The target is a polymerase nucleotidyl transferase domain-containing protein from Synechococcus sp., possibly a single domain of it: MQSQVEQIVQQATYWAVSQESILAAALVGSQARGTATAKSDIDLMFLARQPLHFRMSTDWLSKINWGDLYIESWEDKVYGVVWSRHVQLNASNPHRITVELSFGRLSWASITPLDTGTQQVVRDGCRILYDAEGHLSRLVRFVLSQYG

The starting design was a 94-residue minibinder: FSGLGDAQKLALLEKAMRELRRAMREFDRANGLTENARKVDRFLDENRGELRRKVVRLSKEDFKVHLASKLEKVLAPNDAAIEVAATVILREFP

Structure prediction before any mutation:
Amino acid sequence: MQSQVEQIVQQATYWAVSQESILAAALVGSQARGTATAKSDIDLMFLARQPLHFRMSTDWLSKINWGDLYIESWEDKVYGVVWSRHVQLNASNPHRITVELSFGRLSWASITPLDTGTQQVVRDGCRILYDAEGHLSRLVRFVLSQYG
Amino acid sequence: FSGLGDAQKLALLEKAMRELRRAMREFDRANGLTENARKVDRFLDENRGELRRKVVRLSKEDFKVHLASKLEKVLAPNDAAIEVAATVILREFP
């Protein structure tokens, strides 16, 4: 049985792969490190050539196959050089699911130099979902080589 | 953009361009820089005609994507400057 979390992650990955300007995707946060609870968000990190393409429009949200869930609302937040769309999904129960779709430029994943915020994200848990040009694999290997 | 005539769209664009220039000058001043305001001024001066055509022809979302994408390229790799531009665009074209 594929969990609802894994279904959402898979469908977001399929969508990301279909986007020419998205070069990589990862699951991060508590879901990736294995400490997620029923209340935990699903945190996804995308590398895009032009993240503002996605920030300026909302029509792509409906292109992700949410299954039986529907988009109740969404809100954008900025975390330094990364922006995130926090999507509230509501299946016919009292508990909503939050999916955080975060976007950064390729330089977010640079190892020359390695950003301390990026390093912290990788150290806290990072499962590569899609990596067209190897940027995330190179980043993860580099961070883990420094990690005890 | 729904319900707006061409003149109203052009007025929104002119205001947005003024706000982009102002915000970028303020950003540069706060950071001891001059290059980001110069880049924005040059881009807006050189592309005013195209921007005027596109603001009336494109949907609001398509225009926002167009303008933001161009400014992102102009201002790279300065992520903070890019965020200033994005904030203005989102504010001026809600």
């Amino acid at each position: 049985m594929q969990s609802q979390v894994e279904q959402i992650v898979q469908q977001a990955t399929y969508w990301a792969v279909s986007q020419e300007s998205i070069l990589a995707a990862a699951l991060v946060g508590s879901q990736a490190r294995g400490t997620a609870t029923a209340k935990s968000d699903i945190d996804l990190m995308f590398l895009a050539r032009q993240p503002l393409h996605f920030r300026m429009s909302t029509d792509w949200l409906s292109k992700i196959n949410w299954g039986d869930l529907y988009i109740e609302s969404w809100e954008d937040k900025v975390y330094g050089v990364v922006w995130s769309r926090h999507v509230q999904l509501n299946a016919s129960n009292p508990h909503r699911i939050t999916v955080e779709l975060s976007f950064g430029r390729l330089s977010w994943a640079s190892i020359t130099p390695l950003d301390t915020g990026t390093q912290q994200v990788v150290r806290d848990g990072c499962r590569i979902l899609y990596d067209a040009e190897g940027h995330l694999s190179r980043l993860v290997r580099f961070v883990l080589s420094q990690y005890g | 953009f729904s319900g707006l005539g061409d003149a109203q769209k052009l007025a929104l664009l002119e205001k947005a361009m003024r706000e982009l220039r102002r915000a970028m000058r303020e950003f540069d001043r706060a950071n001891g820089l001059t290059e980001n305001a110069r880049k924005v001024d040059r881009f807006l001066d050189e592309n005013r005609g195209e921007l005027r055509r596109k603001v009336v022809r494109l949907s609001k979302e398509d225009f926002k994507v167009h303008l933001a994408s161009k400014l992102e390229k102009v201002l790279a790799p300065n992520d903070a400057a890019i965020e200033v531009a994005a904030t203005v665009i989102l504010r001026e074209f809600p």

The site centered on a short target helix bearing Leu52, His53, Arg55 and Met56. Around it lay the target's loop residues Gln50, Ser57, Val81 and Arg105, helical Thr58 and Asp59, and a strand carrying Asp76 and Val78. The binder lay against this surface with its third and fourth helices. All structures and binding outcomes here were computed, and none was measured in an experiment.

The first mutant changed the binder's Ser69 to Val. This serine, in helix 3, had made a backbone hydrogen bond to the target's Gln50. The mutant scored far above the starting design. Valine kept that bond and also packed against the target's Gln50 and His53, while the binder's Glu61 gained a hydrogen bond to the target's Thr58. The branched nonpolar side chain probably covered surface that serine was too small to reach. This became the best design so far, and Val69 was carried forward.

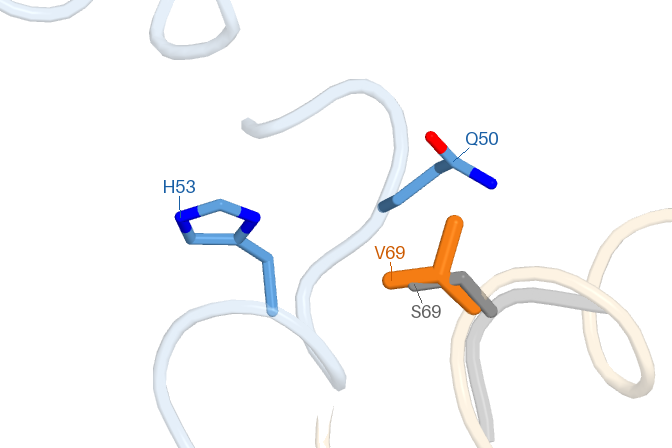
Ser69 to Val beside the target's Gln50 and His53, with the old side chain in gray, the new one in orange and target residues in blue. Only one of the repeated predictions is pictured each time, with dashes for its possible hydrogen bonds; a bond that most other predictions lack is treated as absent in the text.

Next came Met24 to Val in the binder's helix 1, where the methionine had no consistent contact with the target. The score was essentially unchanged. Valine made no steady contact either, as would be expected away from the interface, and the substitution was not kept.

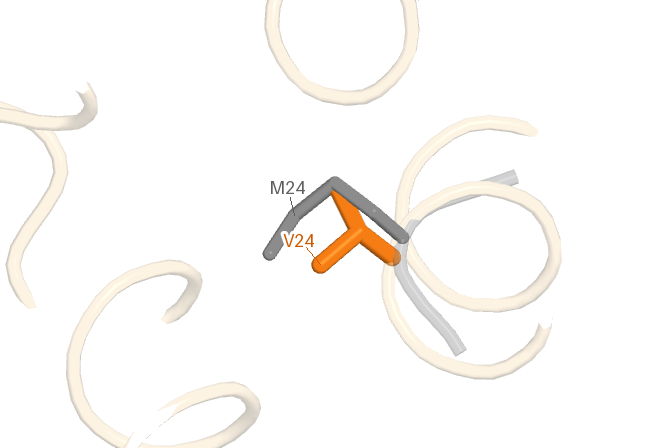
Met24 to Val, with no target residue near enough to draw.

Glu61 to Met altered a helix 3 residue that had rested on the target's Ser57, hydrogen bonded to Thr58 and sat close to the similarly charged Asp59. It came out level in the prediction and was set aside. Methionine lay against Ser57 and Asp59 without the hydrogen bonds, so relief from charge repulsion may have offset the lost polar contacts.

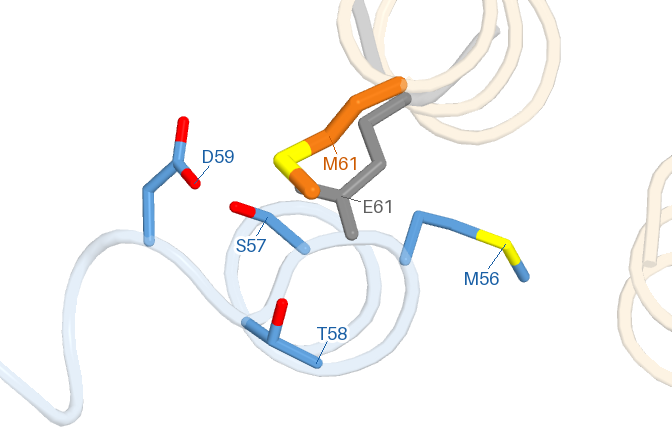
Glu61 to Met, with the target's Met56, Ser57, Thr58 and Asp59.

In helix 4, Glu83 to Gln replaced a residue that had formed a salt bridge with the target's Arg55 and leaned on Val78. This mutant was predicted to bind worse. Glutamine still touched Val78, but offered Arg55 only a hydrogen bond. Along helix 3, the Glu61 bond to the target's Thr58, the Val65 contact with its Met56 and the Val69 backbone bond to its Gln50 were also lost. Since the two side chains are nearly the same shape, the missing charge was the likely cause. Glu83 stayed.

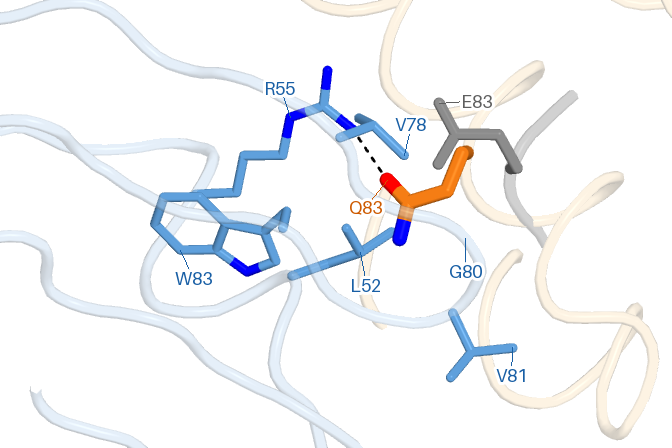
Glu83 to Gln, with target residues including Leu52, Arg55, Val78 and Val81.

His66 to Asp fell within the binder's helix 3, at a position with no lasting target contact. The mutant scored about the same as the best design so far and was not adopted. Aspartate did not engage the target either, a reminder that a residue can belong to an interface helix without taking part in the interface.

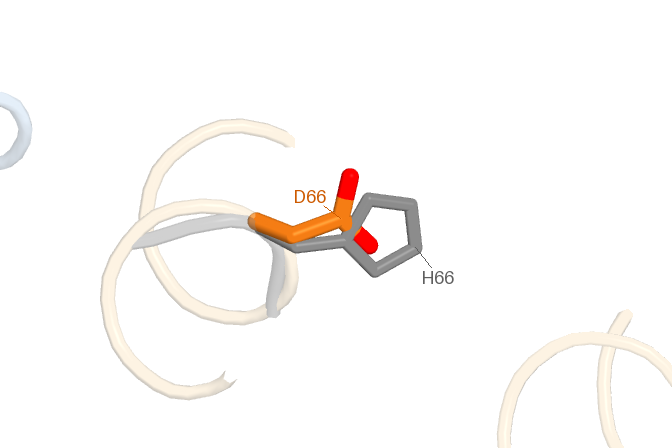
His66 to Asp, with no target residue within drawing range.

Lys64 to Glu reversed the charge of a helix 3 side chain that had packed against the target's Met56. It was predicted to destabilize the complex greatly, so lysine remained. Glutamate hardly reached Met56. Lysine has a long hydrocarbon stem beneath its charged tip, and that stem probably supplied packing that the shorter glutamate could not, although the charge reversal may also have mattered.

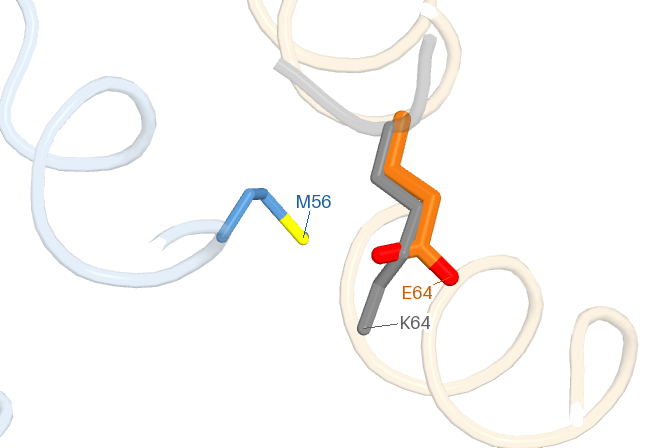
Lys64 to Glu next to the target's Met56.

Glu61 to Gln returned to the binder residue that had contacted the target's Ser57 and Thr58 near Asp59. By the score it was neither superior nor inferior, and it was not retained. Glutamine preserved the Ser57 contact and the bond to the Thr58 backbone, lost the other bond to Thr58, and hydrogen bonded to Asp59. With acidic, amide and nonpolar side chains scoring alike, this position appeared tolerant.

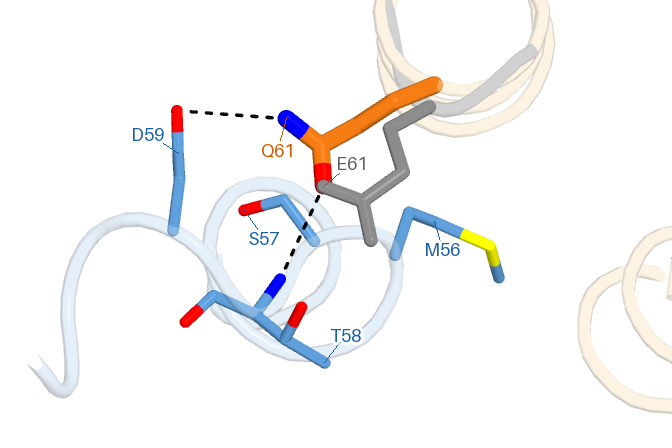
Glu61 to Gln alongside the target's Met56, Ser57, Thr58 and Asp59.

Ala86 to Ile enlarged a helix 4 residue that had sat against the target's Leu52. The mutant came out behind in the prediction and was dropped. Isoleucine touched both Leu52 and Arg55, and the binder's Lys64 gained a hydrogen bond to the target's Met56 backbone. However, the binder's Ala68 lost contact with Leu52, and the Glu61 bond to the target's Thr58 and the Val69 backbone bond to its Gln50 disappeared. The extra bulk may have shifted the binder enough to loosen helix 3.

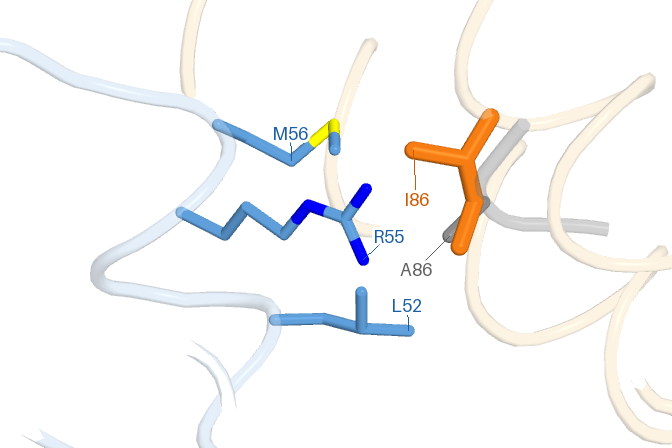
Ala86 to Ile, with the target's Leu52, Arg55 and Met56.

Lys64 to Trp put an aromatic ring where the binder's lysine had lain on the target's Met56. It scored far below the best design so far, which was left unchanged. Despite its size, tryptophan only grazed Met56. Together with the glutamate result, this suggested that the position needed a slender, flexible side chain, possibly a positive one, and that hydrophobic bulk was no substitute.

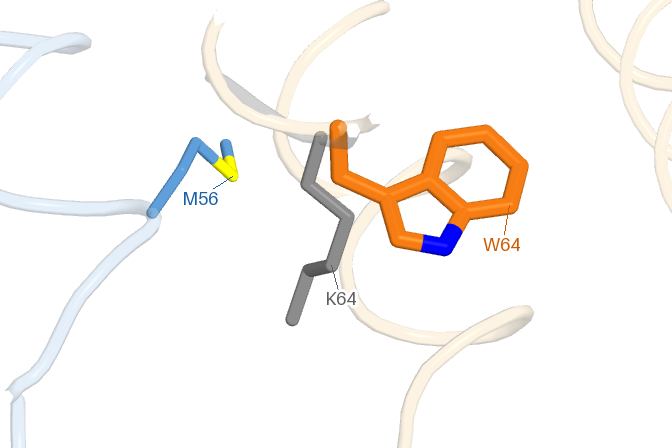
Lys64 to Trp beside the target's Met56.

Leu90 to Met exchanged one nonpolar residue for another in helix 4, where leucine had packed on the target's Met56. The result was inferior by the score and was not kept. Methionine touched the same target residue and gained no new partner, so the contacts did not explain the drop.

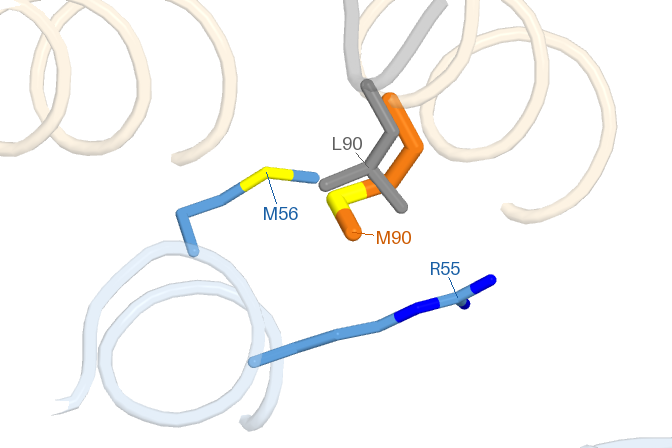
Leu90 to Met, with the target's Arg55 and Met56.

Ala86 to Lys placed a long, charged side chain at the binder's small contact with the target's Leu52. This mutant was predicted to bind much worse and was discarded. The model could not place it on the target with confidence, so no new contacts could be read. Crowding would fit both this result and the isoleucine one, and a positive charge near the target's Arg55 may have added to the cost.

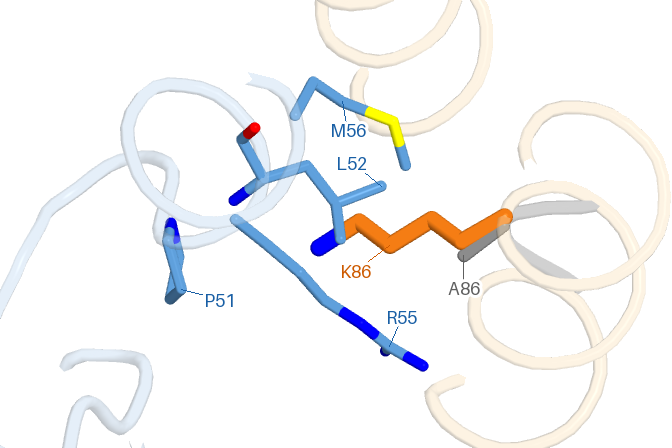
Ala86 to Lys, overlaid on the earlier design's pose, with the target's Pro51, Leu52, Arg55 and Met56.

Lys73 to Gly removed a helix 3 side chain that had rested against the target's Gln50. Predicted binding hardly moved, and lysine was left in place. Glycine had no steady target contact, and the backbone bond from the binder's Val69 to Gln50 was lost too. Both interactions seemed dispensable, which suggested that Val69 mattered mainly for its packing.

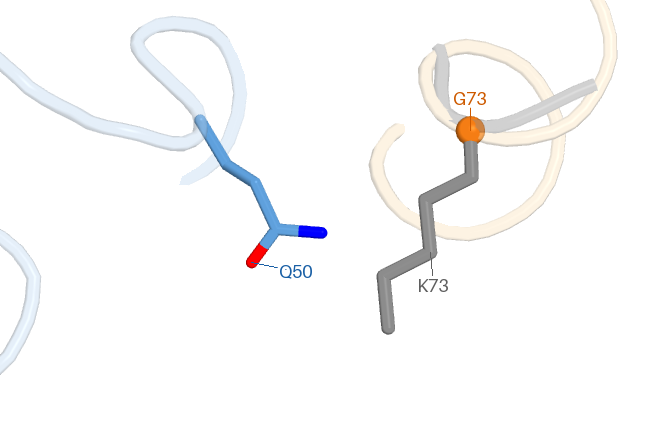
Lys73 to Gly near the target's Gln50.

Glu83 to Gly took away the binder side chain that had paired with the target's Arg55 and touched Val78. The mutant came out far behind in the prediction, and glutamate again stayed. Glycine held neither contact and may also have weakened helix 4. The penalty was larger than with glutamine, consistent with both the charge and the body of the side chain contributing.

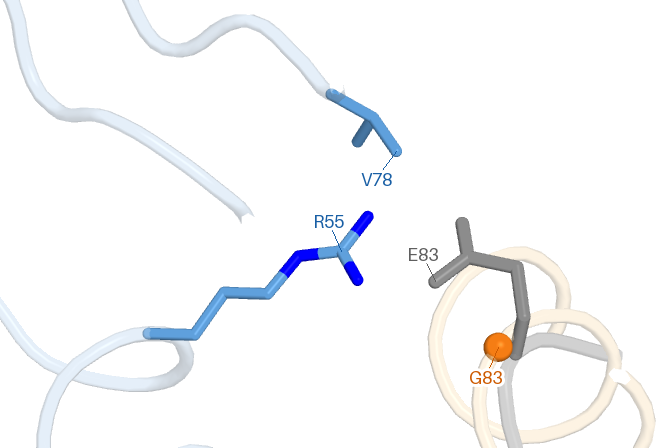
Glu83 to Gly, with the target's Arg55 and Val78.

Leu90 to Glu introduced a charge where the binder's leucine had lain against the target's Met56. It was predicted to stabilize the complex. Glutamate still packed on Met56 and added a salt bridge to Arg55, although it also sat near the target's negatively charged Asp76. The new ion pair, which neither leucine nor methionine could form, probably outweighed that repulsion. This mutant, carrying Val69 and Glu90, became the best design so far.

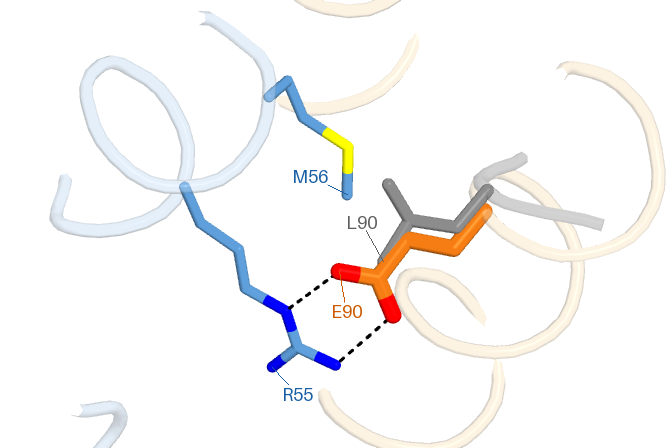
Leu90 to Glu beside the target's Arg55 and Met56.

Thr87 to Glu changed a helix 4 residue that had only brushed the target's Arg55. It scored on a par with the best design so far and was not carried forward. Glutamate was just as marginal a contact and formed no salt bridge. Being near the arginine was apparently not enough without the geometry to pair with it.

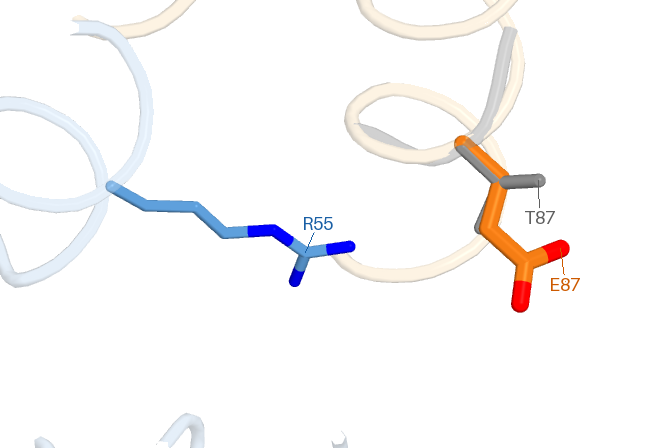
Thr87 to Glu near the target's Arg55.

Lys73 to Ser shortened a binder side chain that, in the current design, made only glancing contact with the target's Gln50. The mutant was predicted to bind about as well and was not kept. Serine had no consistent target contact, supporting the inference from glycine that this position contributed little.

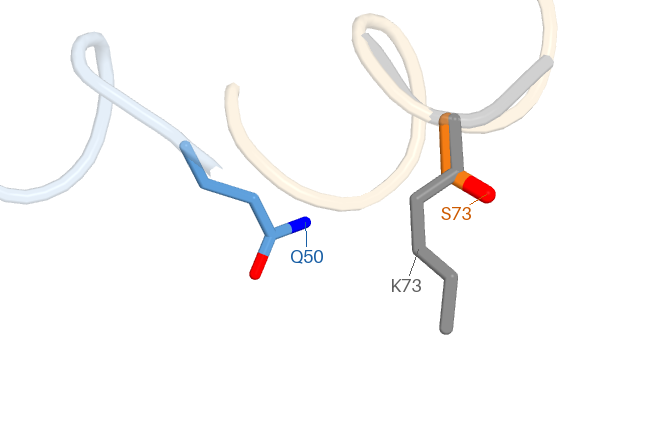
Lys73 to Ser, with the target's Gln50.

The best design overall combined Ser69 to Val with Leu90 to Glu. It scored far above the starting design and had a confidently predicted interface.

Its sequence was: FSGLGDAQKLALLEKAMRELRRAMREFDRANGLTENARKVDRFLDENRGELRRKVVRLSKEDFKVHLAVKLEKVLAPNDAAIEVAATVIEREFP

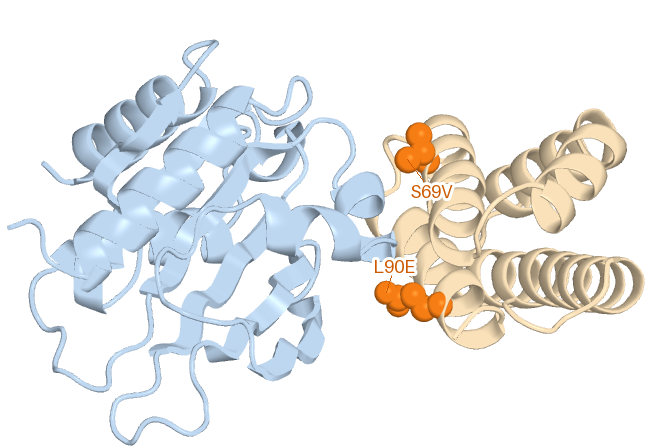
The whole final complex, with the target in pale blue, the binder in pale orange and the side chains of Val69 and Glu90 as orange spheres.

For this target, the predictions favored close packing around its Leu52, His53 and Met56, bordered by acidic side chains facing its arginines. On the binder, that meant a compact nonpolar valine at 69 against the target's Gln50 and His53, a long, flexible lysine at 64 across its Met56, and a small alanine at 86 over its Leu52. Glutamates at 83 and 90 were favored where both could pair with the target's Arg55. The binder's Val65, Ala68, Ile82 and Ile89 completed the modelled packing, and its Glu72 and Asp79 formed salt bridges with the target's Arg105, though none of these was varied.

The predictions argued against larger side chains at binder position 86, glutamate or tryptophan at 64, methionine at 90, and loss of the acid at 83. Binder positions 24, 61, 66, 73 and 87 accepted the substitutions tried with little change in predicted binding.